# Designing a minibinder for a CHC2 zinc finger protein

The target is a CHC2 zinc finger domain-containing protein from Bacteroidales.

Target sequence: MERTEIDAMRHIPLADFLARLGHEPVRRSGNELWYRAPYRNERTPSFRVNVAKQLWYDFGTGKGGDIFTLAGEFIGSNDFMEQVKFIAETANMPMPVPEVSKPTFLPKPSEPAFEGVEA

Starting binder: IEELIKIIEDLIKMVEEKKEVDEELIKIIRKGLKKIISSLVEELDDEDEDKKLSEIADLIEAVYFIAKNSKDWKKILKNLKKIRKILKELA

A model of the two together, with the target as the first chain:
Amino acid sequence: MERTEIDAMRHIPLADFLARLGHEPVRRSGNELWYRAPYRNERTPSFRVNVAKQLWYDFGTGKGGDIFTLAGEFIGSNDFMEQVKFIAETANMPMPVPEVSKPTFLPKPSEPAFEGVEA
Amino acid sequence: IEELIKIIEDLIKMVEEKKEVDEELIKIIRKGLKKIISSLVEELDDEDEDKKLSEIADLIEAVYFIAKNSKDWKKILKNLKKIRKILKELA
């Protein structure tokens, strides 16, 4: 995995990543999206995505981070290369709903960011 | 909202009485603040209240940071009192 591909992963919106994994926000509040924690059994919405900063925070656990650490929570691994592999595999999935307007305010081209960088 | 104010007031009282942040108190604070934020996310419908929700979330994040690092009970208390003020404005 080249450094430029890894840097491109940082530009994948967290909401798009979560949507590909089957998770949608329960509330949009300005620049913030609120979810039930997507990687643990949680009934109440205590997980926040800030769309401007592209950072997440789990108020139930006090953990937060970027797309790599979020991938780590899904796979149970702090191994960066395992996190990178999970993100790459997730990004190859189709978007989950063709009619859903994205929870982000950035209507990007249809191609995933890291695949588009090669062109 | 009145239930959430009760939660924050109980947390404030515990911090004022103990004057020390240990692991047991941190767990109690986290549980109470999680209840507050998740309830607000479910209960608030008005876009005008989005800024207050964001402010409370940021204050909770600051409390968690202080609890993990300096464990400065006075700073934690200051932030809890700010959360209480915003909750009373929402009531």

Every structure and every change in binding described here is a computed prediction, not a measurement.

## Leu40Glu and Glu61Phe

Problem: The binder's Leu40 grazes target Arg27, while its Glu61 forms a salt bridge with target Arg48 and rests against target Tyr57. True or false: Leu40Glu with Glu61Phe changes predicted binding very little.

Solution: False; predicted binding deteriorates, and the starting design remains the incumbent, the best so far. Glu40 still only grazes Arg27. Phe61 keeps the Tyr57 contact but cannot pair with Arg48, a plausible cost.

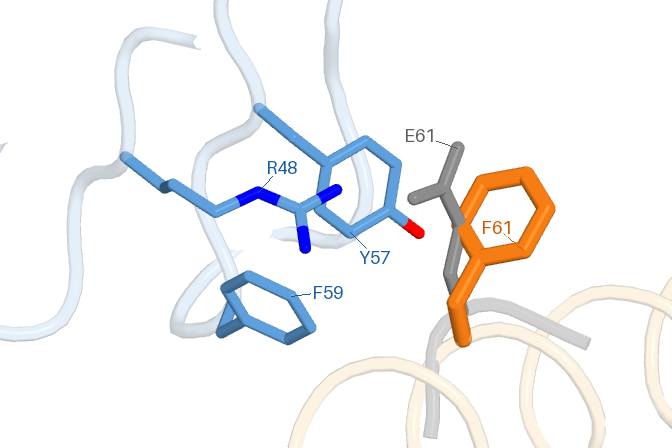
Glu61Phe near target Arg48, Tyr57 and Phe59, with the old side chain gray, the new one orange and target residues blue. Only one of the repeated predictions is pictured each time, with dashes for its possible hydrogen bonds; the text counts only contacts that most of the models share.

## Ser38Gly and Asp58Gln

Problem: Ser38, in helix 2, lies against target Thr44 and Pro45. Asp58, in helix 3, pairs with target Arg48 but sits near the like-charged target Glu32. Would Ser38Gly with Asp58Gln be predicted to mature affinity?

Solution: Yes, predicted affinity matures, and this variant becomes the incumbent. Gly38 only brushes the target loop, and Gln58 has no lasting contact. Less crowding at the loop or less repulsion from Glu32 could explain the gain.

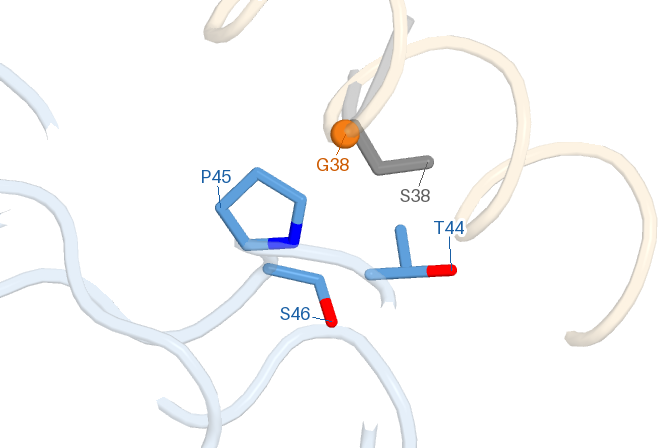
Ser38Gly beside target Thr44, Pro45 and Ser46.

## Tyr64Gln and Trp73Pro

Problem: Tyr64 nestles against target Tyr57, Phe59 and Gly62 and hydrogen-bonds to the Phe59 backbone. Trp73, in helix 4, has no lasting target contact. Are Tyr64Gln and Trp73Pro expected to increase affinity?

Solution: No; a decrease is expected. Gln64 keeps the backbone bond and both touches and hydrogen-bonds to Tyr57, but covers less of the target. Proline may also disturb helix 4.

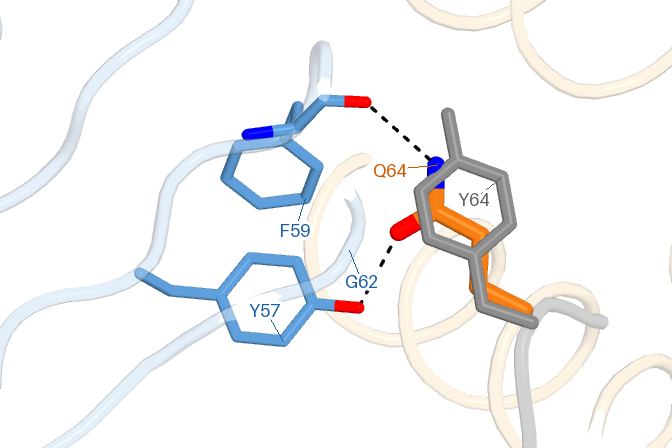
Tyr64Gln with target Tyr57, Phe59 and Gly62.

## Asp45Glu and Tyr64Gln

Problem: Asp45, in a binder loop, skims target Arg27, and Tyr64 covers target Tyr57, Phe59 and Gly62. Is the Asp45Glu, Tyr64Gln variant predicted to bind less well than the incumbent?

Solution: Yes, weaker binding is predicted. Glu45 still only skims Arg27, and Gln64 behaves as before. Binder Lys34 also loses packing against target Glu42 and Phe59, so the cause may be spread across the interface.

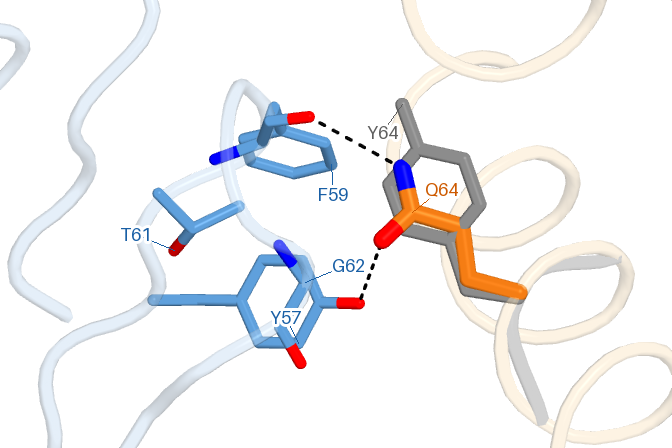
Tyr64Gln near target Tyr57, Phe59, Thr61 and Gly62, with the old binder overlaid on the new pose.

## Ile60Ala and Tyr64Gln

Problem: Ile60 and Tyr64, a turn apart in helix 3, both touch target Phe59. True or false: with Ile60Ala and Tyr64Gln, predicted binding falls below the incumbent's.

Solution: False; predicted binding is about the same, and the incumbent stays. Ala60 still reaches Phe59, and Gln64 makes its familiar hydrogen bonds. Glutamine is therefore tolerable here, so the earlier losses may depend on the accompanying mutations.

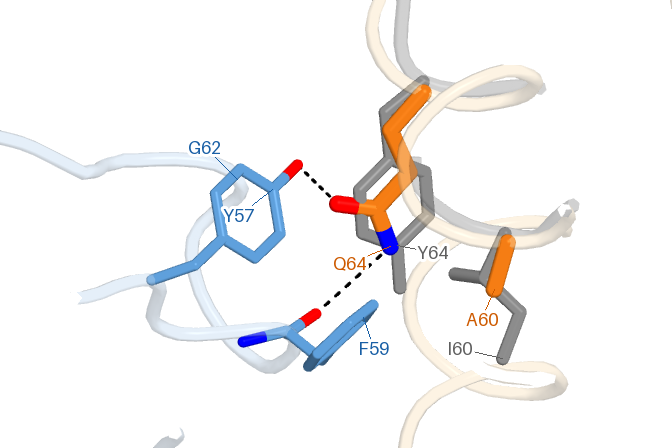
Tyr64Gln and Ile60Ala with target Tyr57, Phe59 and Gly62.

## Lys6Arg and Lys13Arg

Problem: Lys6 and Lys13 sit in helix 1 without lasting target contacts. True or false: Lys6Arg with Lys13Arg changes predicted binding very little.

Solution: True, and the incumbent is retained. Neither arginine engages the target, and preserving charge away from the interface probably leaves little to change.

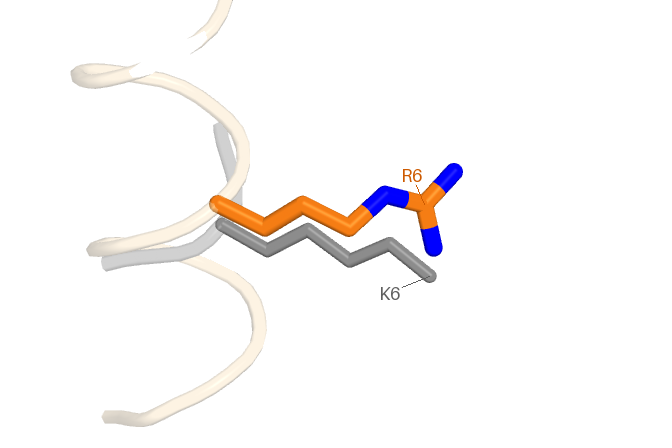
Lys6Arg, with no target residue close enough to draw.

## Ile1Met and Gln58Asp

Problem: Neither the N-terminal Ile1 nor Gln58 in helix 3 holds a target contact. Would Ile1Met with Gln58Asp be predicted to mature affinity?

Solution: Yes, computed affinity improves, making this the new incumbent, with Gly38 retained. Met1 makes no contact, whereas Asp58 restores the salt bridge to target Arg48, the likelier cause. In hindsight, the earlier gain probably came from Ser38Gly.

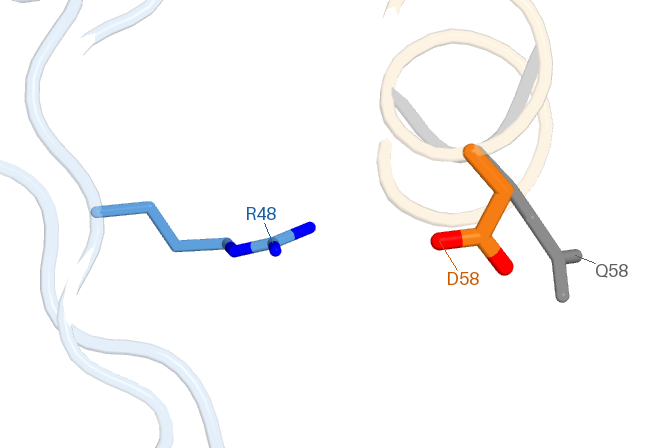
Gln58Asp with target Arg48.

## Arg30Leu and Asp50Gln

Problem: Arg30, in helix 2, leans on target Gly60 and Thr61. Asp50, in helix 3, forms a salt bridge with target Arg27 and a hydrogen bond with target Ser29. Are Arg30Leu and Asp50Gln expected to increase affinity?

Solution: No; a large decrease is expected. Leu30 loses touch with the target, and Gln50 merely rests on Ser29. Binder Asp45 now pairs with Arg27, apparently without making up for these losses.

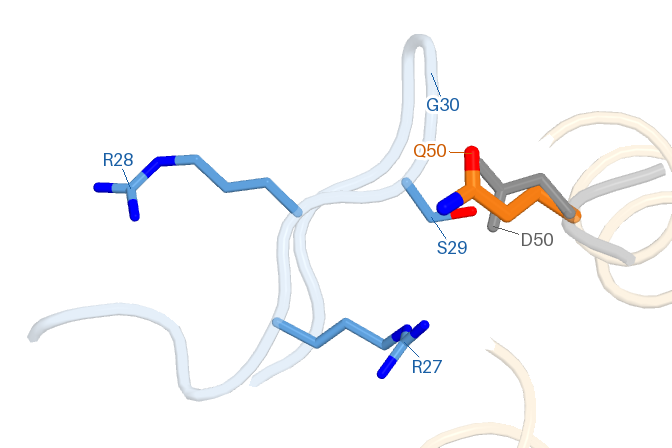
Asp50Gln beside target Arg27, Arg28, Ser29 and Gly30.

## Lys34Ala and Tyr64Gln

Problem: Lys34, in helix 2, forms a salt bridge with target Glu42 and lies along target Thr44, Ser46 and Gly60, near the like-charged target Arg40. Tyr64 covers the patch around target Phe59. Is weaker binding predicted for Lys34Ala with Tyr64Gln?

Solution: Yes, weaker binding is expected. Ala34 touches only Phe59, while Gln64 bonds as before. Since glutamine was tolerated once, losing lysine's charge and reach is the stronger suspect.

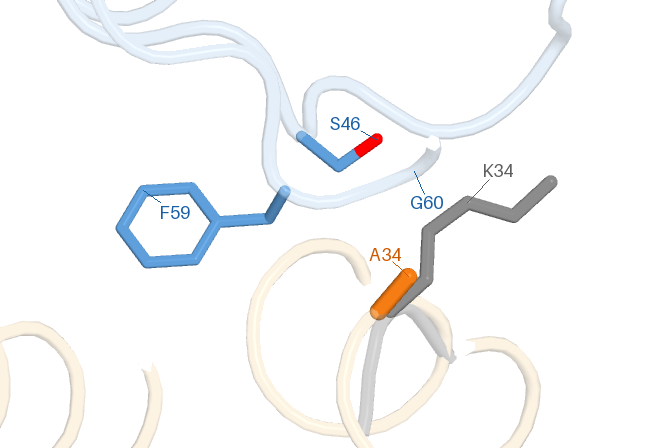
Lys34Ala near target Ser46, Phe59 and Gly60, with the old binder overlaid on the new pose.

## Val41Leu and Glu61Phe

Problem: Val41, in helix 2, fits among target Arg27, Trp34 and Pro45, its backbone hydrogen-bonded to Arg27. Glu61 pairs with target Arg48 and touches target Tyr57 and Phe59. True or false: with Val41Leu and Glu61Phe, predicted binding falls below the incumbent's.

Solution: True, and by a wide margin. Leu41 keeps the backbone bond but stops packing against Arg27, and Phe61 retains only Tyr57. Binder Ile37 and Leu53 lose aromatic contacts too, suggesting that leucine unsettles a close fit.

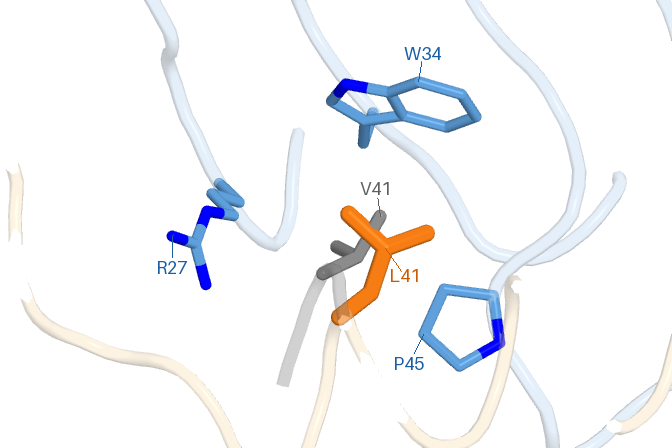
Val41Leu among target Arg27, Trp34 and Pro45.

## Arg30Ala and Val41Ile

Problem: Arg30 reaches target Gly60 and Thr61, and Val41 sits against target Arg27, Trp34 and Pro45. True or false: Arg30Ala with Val41Ile changes predicted binding very little.

Solution: False; predicted binding deteriorates sharply. Ala30 has no lasting contact, while Ile41 keeps valine's partners. Losing Arg30 may matter, though isoleucine's extra bulk could contribute: binder Asp50 also loses its hydrogen bond to target Ser29.

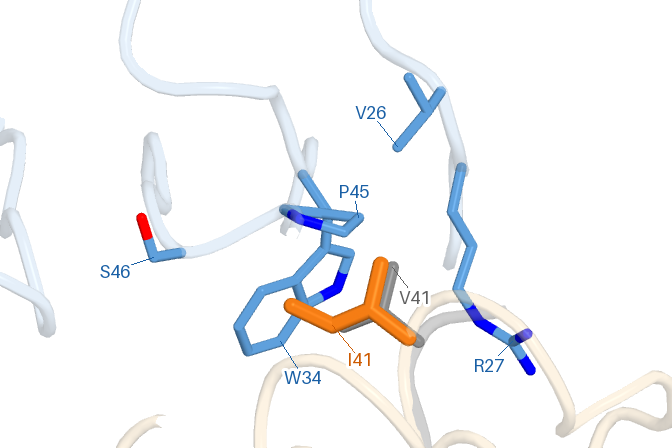
Val41Ile with target Val26, Arg27, Trp34, Pro45 and Ser46.

## Glu42Met and Lys68Pro

Problem: The binder's Glu42 rests on target Pro45, and its Lys68 hydrogen-bonds to the backbone of target Gly62. Would Glu42Met with Lys68Pro be predicted to mature affinity?

Solution: No, predicted affinity erodes. Met42 still touches Pro45, but Pro68 loses the hydrogen bond and may distort helix 3. Binder Arg30 also leaves target Gly60 and Thr61, suggesting that this edge of the interface loosens.

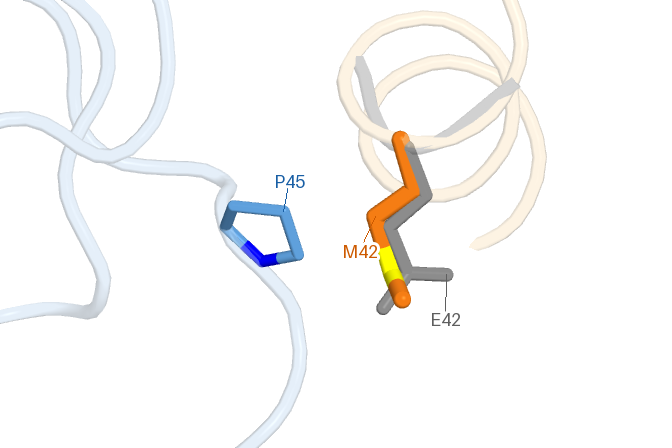
Glu42Met beside target Pro45, with the old binder overlaid on the new pose.

## Val41Ser and Leu53Arg

Problem: Val41 in helix 2 and Leu53 in helix 3 both press against target Arg27 and Trp34. Are Val41Ser and Leu53Arg expected to increase affinity?

Solution: No; a steep decrease is expected. Ser41 hydrogen-bonds to the backbone of target Pro45 but abandons Arg27, and Arg53 brings a positive charge beside that arginine. Neither packs against Trp34, whose ring probably needs nonpolar neighbors.

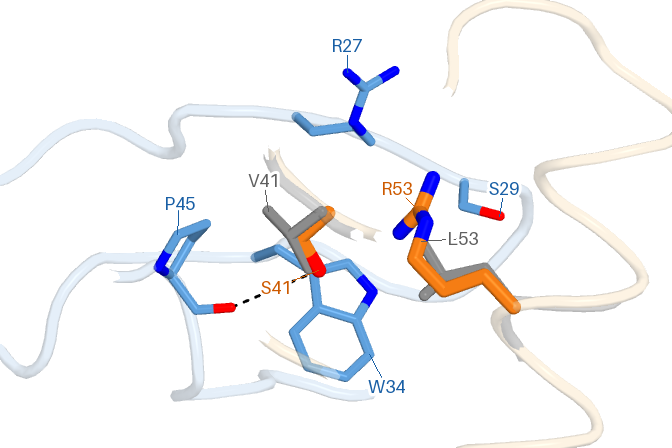
Val41Ser and Leu53Arg near target Arg27, Ser29, Trp34 and Pro45, with the old binder overlaid on the new pose.

## Ile37Thr and Leu44Glu

Problem: Ile37, in helix 2, spans target Trp34, Ser46 and Phe59. The backbone of Leu44, in the following loop, hydrogen-bonds to target Arg27. Is weaker binding expected from Ile37Thr with Leu44Glu?

Solution: Yes, a loss is predicted. The smaller, more polar Thr37 reaches only Trp34, probably leaving the aromatic patch underfilled. Glu44 loses its bond, and Arg27 bonds instead to the backbone at binder Leu40 and Glu43.

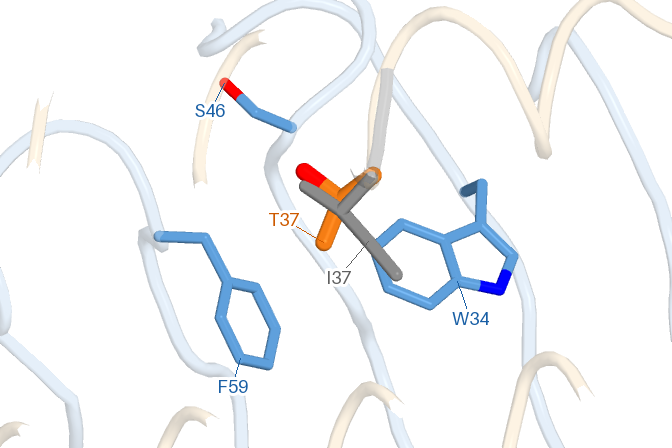
Ile37Thr with target Trp34, Ser46 and Phe59.

## Glu42Tyr and Ile60Phe

Problem: Binder Glu42 touches target Pro45, and Ile60 touches target Phe59. True or false: with Glu42Tyr and Ile60Phe, predicted binding falls below the incumbent's.

Solution: True; it falls far below. Tyr42 adds contact with target Val26 and a hydrogen bond to target Arg36. Phe60 still meets Phe59, but binder Ile37 and Glu61 no longer do. Because alanine was tolerated at position 60, crowding by the ring is a reasonable inference.

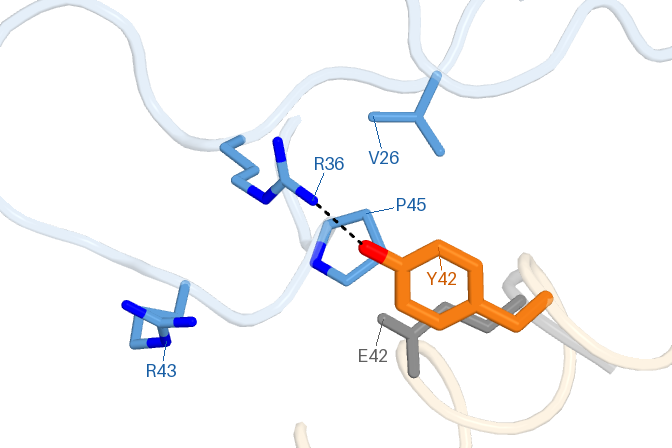
Glu42Tyr with target Val26, Arg36, Arg43 and Pro45.

## Arg30Trp and Asp46His

Problem: Arg30 lies against target Gly60 and Thr61, while the binder's loop residue Asp46 brushes target Arg27. True or false: Arg30Trp with Asp46His changes predicted binding very little.

Solution: False; predicted binding deteriorates greatly. His46 still brushes Arg27, without the complementary charge, and Trp30 finds no lasting contact. Leucine, alanine and tryptophan all lose the target loop, suggesting that arginine's long, flexible chain matters, although it is never mutated alone.

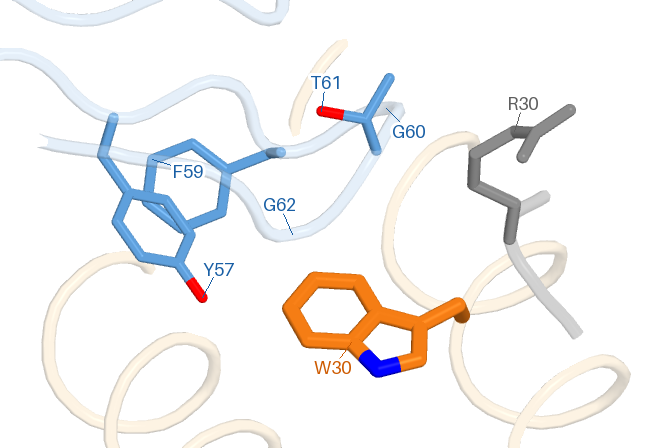
Arg30Trp near target Tyr57, Phe59, Gly60, Thr61 and Gly62.

## Val41Phe and Leu44Glu

Problem: Val41 is tucked against target Arg27, Trp34 and Pro45, and both it and Leu44 bond to Arg27 through their backbones. Would Val41Phe with Leu44Glu be predicted to mature affinity?

Solution: No, predicted affinity erodes severely. Phe41 keeps valine's partners, but Glu44 only grazes Arg27. Binder Ile37 loses target Phe59 and binder Glu42 loses Pro45, as though the larger ring displaces helix 2.

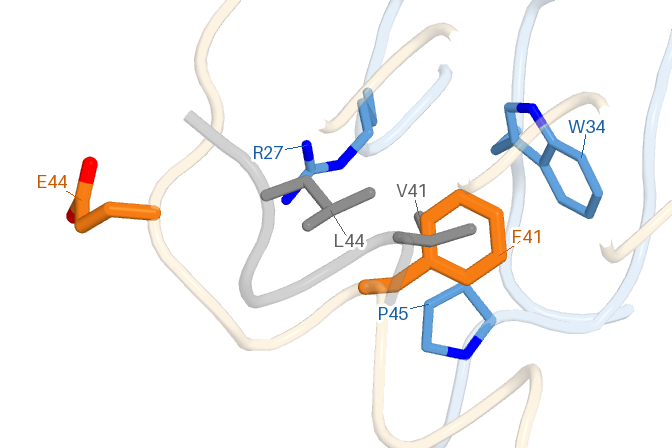
Val41Phe and Leu44Glu with target Arg27, Trp34 and Pro45.

## Lys34Arg and Lys68Tyr

Problem: Lys34 pairs with target Glu42 and runs along target Thr44, Ser46 and Gly60. Lys68 hydrogen-bonds to the target's Gly62 backbone. Are Lys34Arg and Lys68Tyr expected to increase affinity?

Solution: No; a decrease is expected. Arg34 keeps the salt bridge and Gly60 contact but loses Thr44 and Ser46, so charge alone may not suffice. Tyr68 gives up the hydrogen bond and only skims target Thr61 and Gly62.

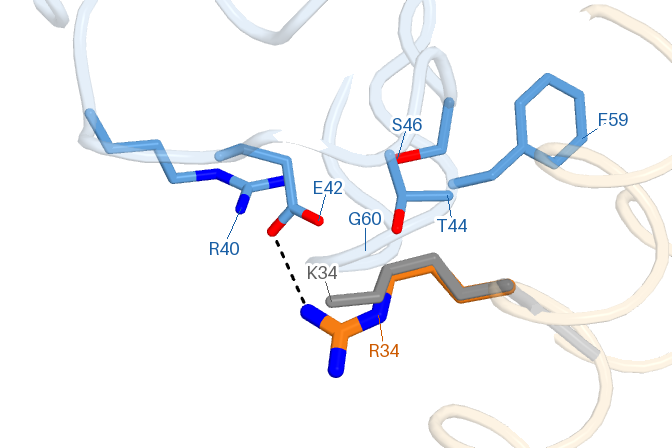
Lys34Arg with target Arg40, Glu42, Thr44, Ser46, Phe59 and Gly60.

## The final incumbent

The best design carries Ile1Met and Ser38Gly, with Asp58 restored. It is predicted to bind far better than the starting design, with a confidently modelled interface.

Final binder: MEELIKIIEDLIKMVEEKKEVDEELIKIIRKGLKKIIGSLVEELDDEDEDKKLSEIADLIEAVYFIAKNSKDWKKILKNLKKIRKILKELA

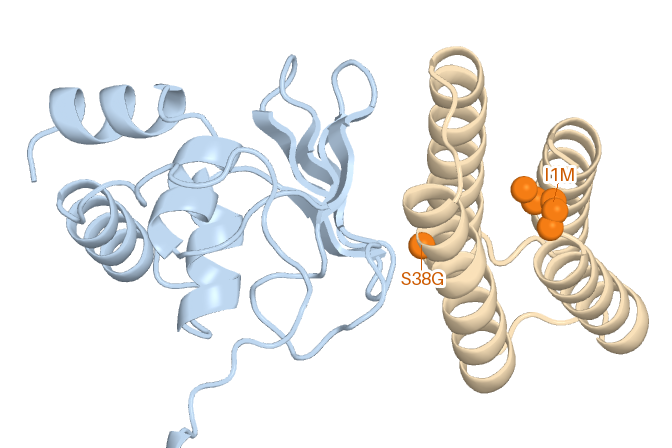
The final complex, with the target pale blue, the binder pale orange and side chains that differ from the start as orange spheres.

## What the predictions favor

Because mutations come in pairs, individual preferences remain inferences. At the center, the predictions favor aliphatic side chains against target Trp34 and Phe59: binder Ile37, Val41, Leu53 and Ala57, the last untested. Position 41 appears especially exacting, as every replacement accompanies a large predicted loss. Position 60 accepts isoleucine or, alongside Gln64, alanine. Glycine is favored at 38, facing target Thr44 and Pro45.

Around that center, the predictions favor complementary charges: binder Asp50 for target Arg27, Asp58 and Glu61 for target Arg48, and Lys34 for target Glu42. Binder Leu44 supplies a backbone bond to Arg27, while Arg30, Tyr64 and Lys68 hold the target loop around Gly60, with glutamine sometimes tolerated at 64.

The predictions argue against added bulk at 41 or 60, polar replacements in the nonpolar center, positive charge beside target Arg27, prolines in helices, and giving up the salt bridges or the reach of binder Arg30.